# Mutating a minibinder against a heme oxygenase

The target was the biliverdin-producing heme oxygenase of Lichenihabitans psoromatis.

Target sequence: MDNDVSTERSAINPHLGLRDATAPWHASTERAFEQFDLRHREGYVAFLLAQAGALLPLEDAVQQNGIDRFIADWGVRRRGSFVLADLERLGVPLERIPACHLPVGAYDPLAIAYVLEGSRHGARVLLRRMLTGDAVLADATMFLGQPFQAKQWTIFLDILRQNRGQPDQQAHLQETGIAGFRLFTQSAKMVAG

Starting binder sequence: MIDEEFLAIFEKIIETTGDDDDVVEKLEEILEKRYNNSPRQYSIFFLFFIFIEFFELIEERRR

Predicted starting complex, target first:
């Protein structure tokens, strides 16, 4: 195989390698979350529960694995308190959050951050759709209403590039990214099923 | 993986604007209109995919 520019760019640019390696699991997570109609209270509650079931353990894992070494402002990027606040505003007991398991172990914190920060994109699109629905939903906009500027993402991609490791470290990055998407899929399926 | 319809949308936005925040707002507006005219539920992970492909195209155009 000659002239595979995409493979060469993925080897040099770790976010492209991460994107490519995680693509099947990313697509599965897309399908798992498509079932939640955010315009109806029950659909939005299911969406928030599915988010919480994965986002909370992933935010714990990224902190435990030293994300502050790489992203000094990580504390302002956390969204766990906002998903919990929205569930509370909608009267949802927090015991309904799926108990998804992220096995104890070493995780690449930048791969977890990729999944969490990447999932901020398009929140405004969902928020505006949700606000055309049931009136009570206007009280529960903390999670989807968090601001996210294009520069936050591009700065993150620069951090990821600056911390490109050897091939085994890049494989670990990719394995962690897969685990992150799989946890969101697990959470969504537990809520739906 | 991104289909040609989205690529055409991306190219048009990039052609008509230079500010990164402005291009994001234009894509959001287009996605909102498509969502309003579609029975499909857009997941946040689908939107994640769309935006990472958009940013990659912007990067390719900046040389």
């Amino acid at each position: 195989m000659d002239n595979d520019v995409s493979t060469e760019r993925s080897a040099i640019n770790p976010h492209l390698g991460l994107r490519d390696a995680t693509a099947p699991w990313h697509a599965s997570t897309e399908r798992a979350f498509e079932q939640f109609d955010l315009r109806h209270r029950e659909g939005y509650v299911a969406f928030l529960l599915a988010q919480a079931g994965a986002l909370l353990p992933l935010e714990d894992a990224v902190q435990q694995n030293g994300i502050d070494r790489f992203i000094a402002d990580w504390g302002v990027r956390r969204r766990g308190s906002f998903v919990l606040a929205d569930l509370e505003r909608l009267g949802v007991p927090l015991e309904r959050i799926p108990a998804c398991h992220l096995p104890v172990g070493a995780y690449d914190p930048l791969a977890i951050a990729y999944v969490l920060e990447g999932s901020r994109h398009g929140a405004r699109v969902l928020l505006r759709r949700m606000l055309t629905g049931d009136a009570v939903l206007a009280d529960a906009t903390m999670f989807l209403g968090q601001p996210f500027q294009a520069k936050q993402w591009t700065i993150f991609l620069d951090i990821l590039r600056q911390n490109r490791g050897q091939p085994d470290q890049q494989a670990h990055l990719q394995e962690t990214g897969i685990a992150g998407f799989r946890l969101f899929t697990q959470s969504a399926k537990m809520v739906a099923g | 993986m991104i289909d040609e319809e989205f690529l055409a949308i991306f190219e048009k936005i990039i052609e008509t604007t230079g500010d990164d925040d402005d291009v994001v707002e234009k894509l959001e507006e287009i996605l909102e209109k498509r969502y309003n005219n579609s029975p499909r539920q857009y997941s946040i992970f689908f939107l994640f995919f769309i935006f990472i492909e958009f940013f990659e195209l912007i990067e390719e155009r900046r040389r």

All structures here were modeled, and every binding effect is a prediction drawn from them, not a measurement.

## Step 1: F45M

Variant F45M had far lower predicted affinity than the working design, initially the starting sequence. Phe45, in the binder's third helix, had nestled among the target's Thr29, Glu30, Phe33, Ser119, Phe181 and Phe184. Methionine kept a backbone hydrogen bond to target His26 but lost Glu30, Phe33 and Ser119, suggesting that a flexible chain filled this aromatic pocket less well than a ring.

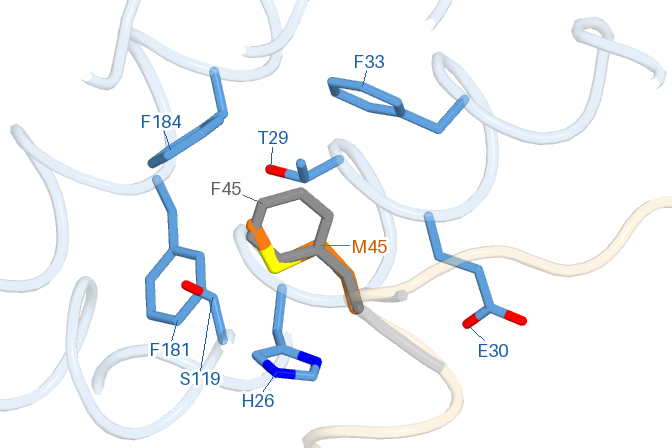
F45M (old side chain gray, new orange) among target residues (blue) including Phe33, Phe181 and Phe184. Only one of the repeated predictions is pictured each time, with dashes for its possible hydrogen bonds; a bond that most other predictions lack is treated as absent in the text.

## Step 2: Q41H and S43K

Set against the working design, the Q41H/S43K variant showed far inferior predicted binding. In the binder's loop, Gln41 had touched target Glu34 and Asp37, while Ser43 had hydrogen-bonded to the backbone of target Glu30. Lysine may have been too long to replace serine, but the variant could not be placed reliably, leaving the cause unresolved.

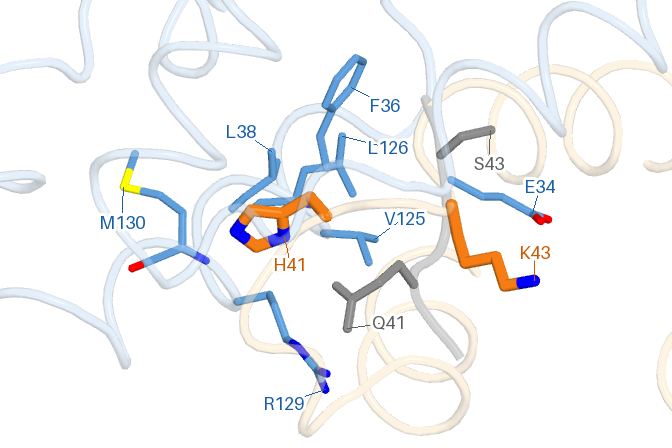
Q41H and S43K, overlaid on the earlier pose, with target Glu34, Leu38 and Arg129.

## Step 3: R40K

R40K brought essentially no change in predicted binding. This binder loop position traded a salt bridge with target Glu34 for a backbone hydrogen bond to target Arg129, perhaps an even exchange. Arginine stayed.

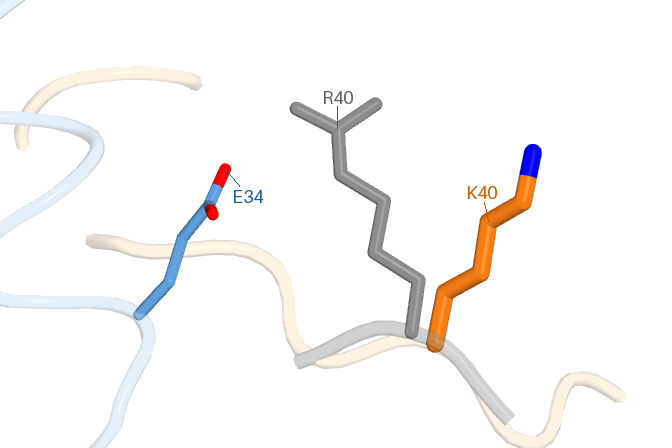
R40K with target Glu34.

## Step 4: E25D and F45S

Predicted affinity was far lower for E25D/F45S than for the working design. Asp25, in the binder's second helix, formed a salt bridge with target Arg124, which glutamate had only grazed. Ser45, however, hydrogen-bonded to target His26 while abandoning all three pocket phenylalanines. Given step 1, the missing ring was the likelier cause.

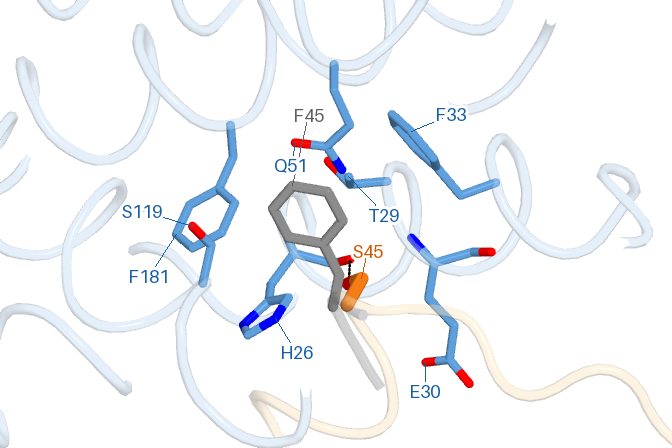
F45S with target His26, Thr29, Glu30, Phe33 and Phe181.

## Step 5: Q41I and I52Q

The Q41I/I52Q variant proved superior to the working design in predicted binding. Binder residue 41 left the target's acidic Glu34 and Asp37 to lie against Val125 and Arg129, whose carbon atoms can accommodate isoleucine. In the third helix, Gln52 retained isoleucine's contact with target Arg19 and added hydrogen bonds to target His15 and Tyr114, polar partners suited to an amide. Both mutations were carried forward, their separate contributions unknown.

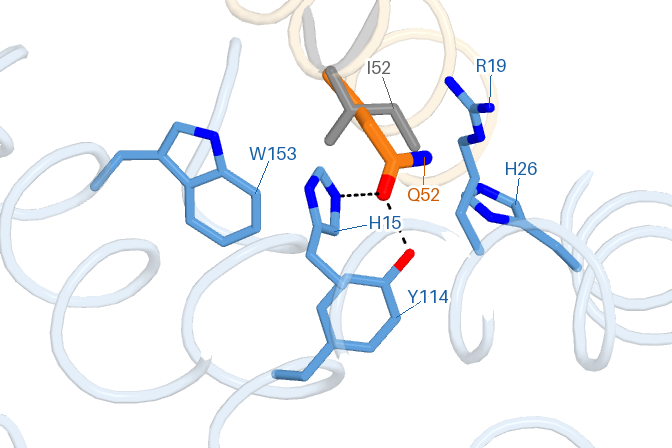
I52Q with target His15, Arg19 and Tyr114.

## Step 6: I41D and Y42F

The predicted effect of I41D/Y42F was a decrease in binding. Binder Asp41 formed a salt bridge with target Arg129 but lost Val125 and approached the like-charged Asp37. Next door, removing the hydroxyl of binder Tyr42 erased hydrogen bonds to target Asp37 and Arg39, and the ring only brushed the surface. Either mutation could have contributed.

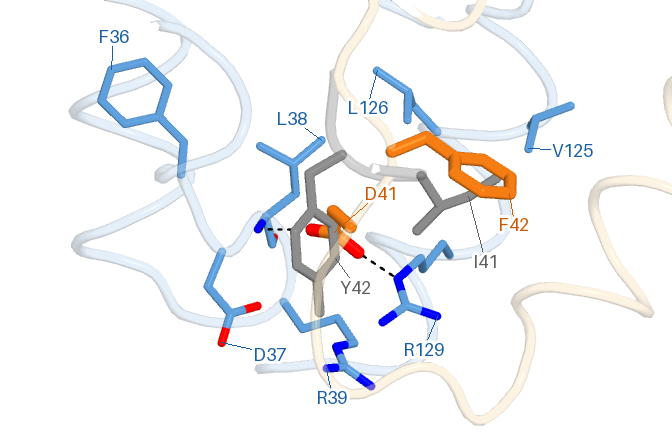
I41D and Y42F with target Asp37, Arg39, Val125 and Arg129.

## Step 7: M1H and E28D

Variant M1H/E28D had lower predicted affinity than the working design. Neither residue at the binder's N-terminus made lasting target contact. Glu28, in its second helix, had formed salt bridges with target Arg124 and Arg128, and aspartate lost both. Its shorter reach was the probable, though unproven, explanation.

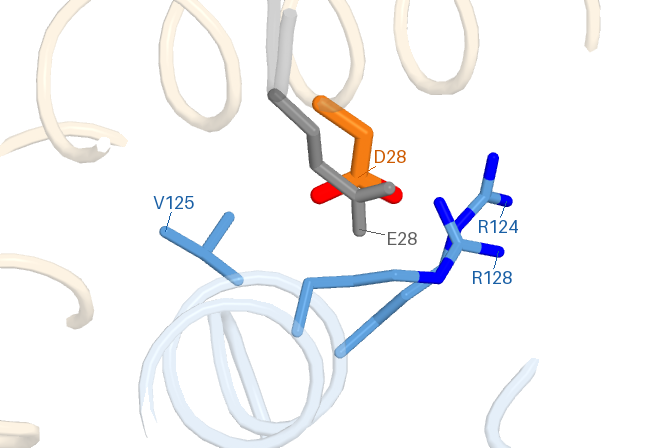
E28D with target Arg124, Val125 and Arg128.

## Step 8: I41D

Compared with the working design, I41D alone gave inferior predicted binding. Binder Asp41 again paired with target Arg129, sat near Asp37 and gave up Val125. Repulsion and lost nonpolar contact apparently outweighed the salt bridge, so this mutation could account for at least part of step 6.

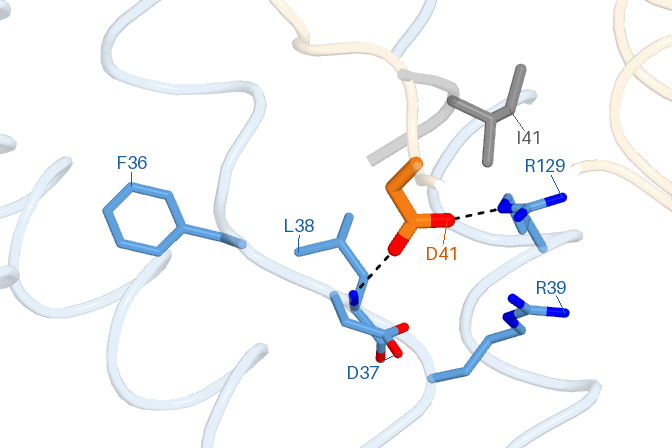
I41D, with the old binder overlaid on the new pose, near target Asp37 and Arg129.

## Step 9: F49S

For F49S, predicted binding was about unchanged. Phe49, in the binder's third helix, had scarcely reached target His26, and serine instead hydrogen-bonded to target Glu30. This ring seemed dispensable, but the mutation was not kept.

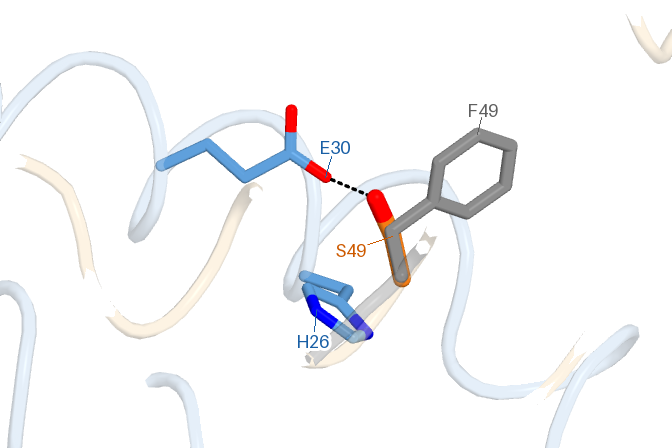
F49S with target His26 and Glu30.

## Step 10: F49Y

Variant F49Y was similar to the working design in predicted affinity and was also set aside. Tyrosine merely skimmed target His26, as phenylalanine had, consistent with binder position 49 being peripheral.

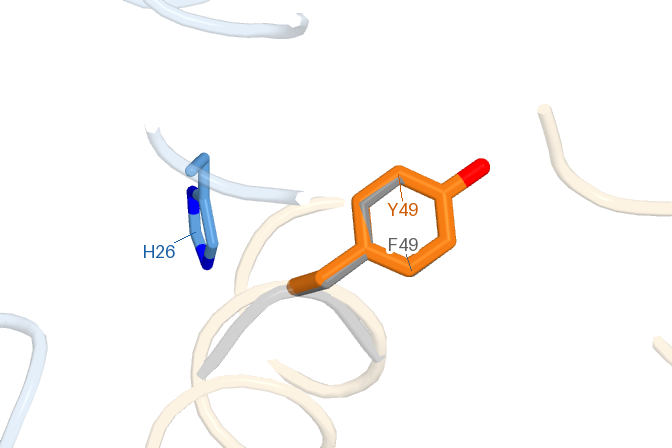
F49Y with target His26.

## Step 11: N36Y and F45Q

The N36Y/F45Q variant's predicted binding was far inferior to that of the working design. In the binder's loop, Tyr36 kept a backbone hydrogen bond to target Arg129 but lost the one made by asparagine's side chain. Gln45 lost target Glu30, Ser119 and Phe184. A polar amide in this largely nonpolar pocket plausibly did most of the damage, in line with the other replacements of Phe45.

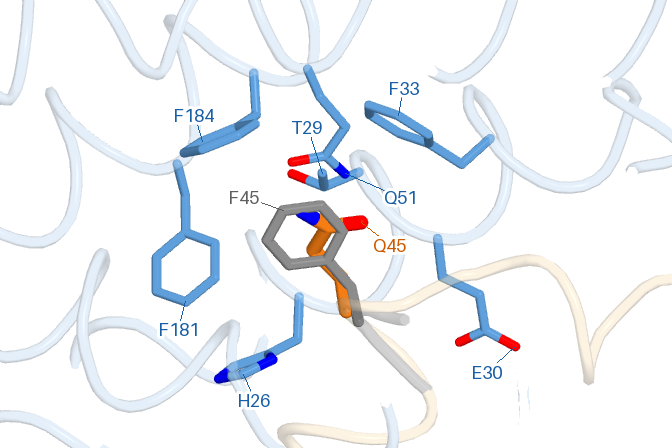
F45Q with target Phe33, Phe181 and Phe184.

## Step 12: I41M and E53R

I41M/E53R produced no clear change in predicted binding and was not adopted. Binder Met41 touched target Arg129 but no longer Val125. In the third helix, Arg53 replaced a salt bridge to target Arg19 with a like-charge approach. New salt bridges from binder Glu56 to Arg19, and from binder Glu59 to target Arg161, may have compensated.

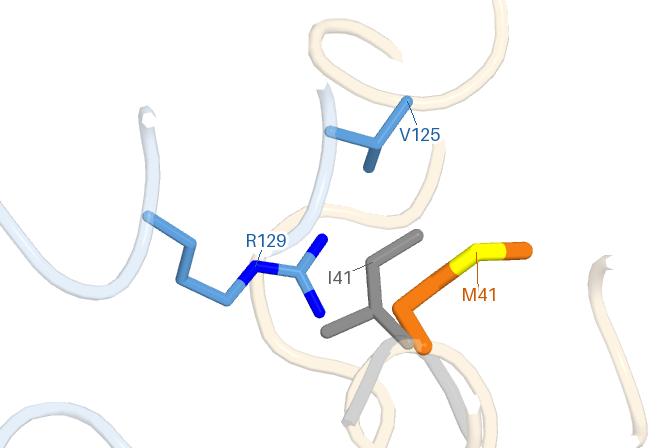
I41M with target Val125 and Arg129.

## Step 13: F51L

Predicted affinity was lower for F51L than for the working design. Both side chains rested on target His121 from the binder's third helix, so the local contacts did not explain the drop. Farther away, binder Glu28 lost its salt bridge to target Arg128, hinting at a shift in the fit.

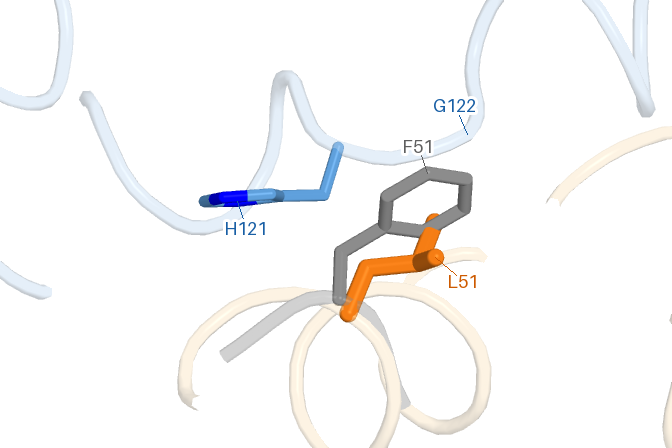
F51L with target His121 and Gly122.

## Step 14: E28D and F48V

Set against the working design, E28D/F48V was far inferior in predicted binding. Phe48, in the binder's third helix, had contacted the target's His26, Tyr114, Val115, Gly118, Ser119 and Phe181. The variant yielded no trustworthy pose. Since E28D had accompanied a smaller decline in step 7, valine's inability to fill this pocket probably added to the loss.

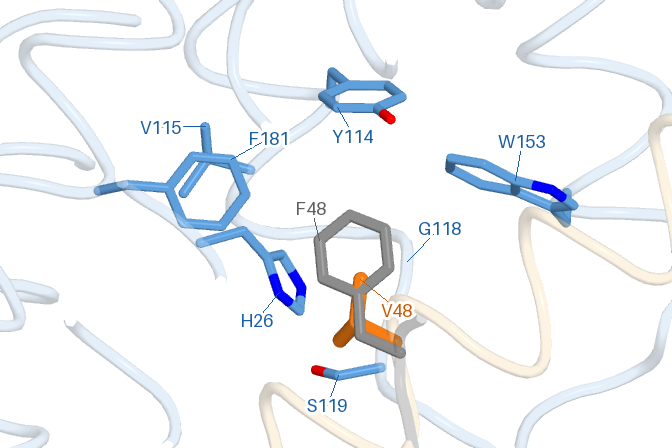
F48V with target His26, Tyr114, Val115, Gly118 and Phe181.

## Step 15: Y42K and F48N

Y42K/F48N caused a large decrease in predicted binding. Binder Lys42 turned to target Glu34, giving up tyrosine's contacts with Asp37, Leu38, Arg39 and Arg129. Binder Asn48 hydrogen-bonded to target Gly118 and His121 but lost His26, Tyr114, Val115 and Phe181. Although neither mutation was isolated, polar bonds again seemed a poor substitute for a buried ring.

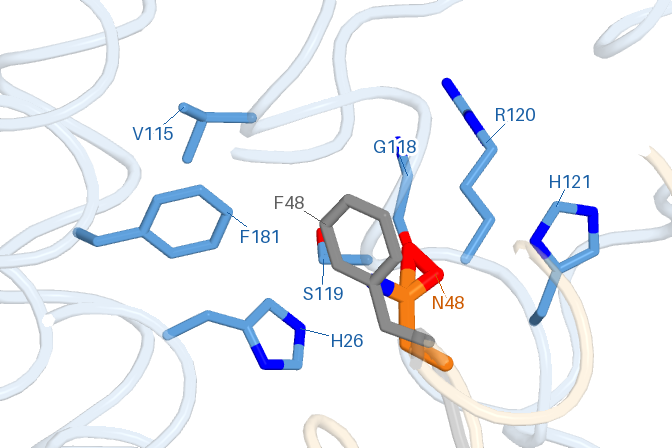
F48N with target Gly118, Ser119, His121 and Phe181.

## Step 16: F46Y

Variant F46Y had higher predicted affinity and became the working design. Either ring lay against target Glu30 from the binder's third helix, and the hydroxyl made no evident new bond. Nearby, binder Tyr42 gained contact with target Val125 while Ile41 lost it, and binder Asn36 released target Arg129. A polar ring edge may suit the acidic neighbor, but the contacts gave no clear explanation.

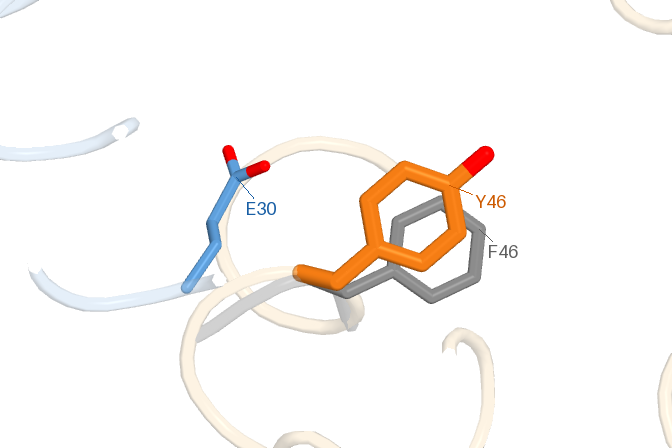
F46Y with target Glu30.

## The final design

The best design carried Q41I, F46Y and I52Q. It was predicted to bind better than the starting design, and its interface was modeled with confidence.

Final binder sequence: MIDEEFLAIFEKIIETTGDDDDVVEKLEEILEKRYNNSPRIYSIFYLFFIFQEFFELIEERRR

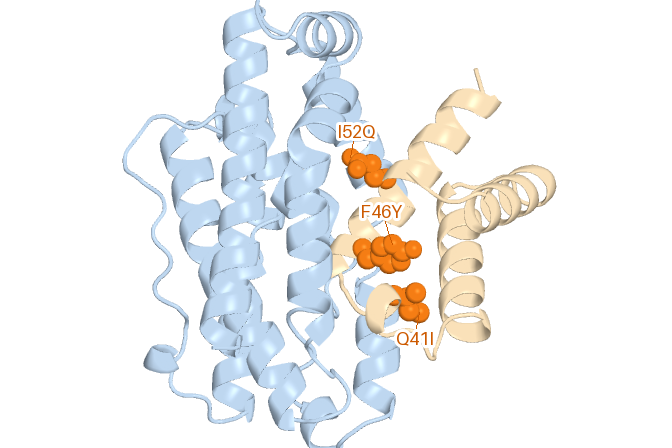
The final complex, with the target pale blue, the binder pale orange and the mutated side chains as orange spheres.

## What this target wants from a binder

Above all, the predictions favored large aromatic side chains at binder positions 45 and 48, the first beside target Phe33, Phe181 and Phe184, the second against Tyr114, Val115 and Gly118. Every variant replacing either ring fared far worse, although only F45M was tested alone. Phenylalanine was also preferred to leucine at 51, and tyrosine to phenylalanine at 46. Binder Ile44, Leu47 and Phe55 extended the nonpolar face but were never varied.

Around this core, the models favored a glutamate at 28 long enough to reach target Arg124 and Arg128, and a hydrogen-bonding glutamine at 52 paired with isoleucine at 41. Tyr42 and Ser43 appeared worth keeping, on evidence from double mutations only. Binder positions 40 and 49 tolerated the substitutions tried.

The predictions argued against smaller or polar residues in the aromatic pockets, and against aspartate at 41, near target Asp37. New salt bridges and hydrogen bonds did not rescue predicted binding when the core's packing was lost.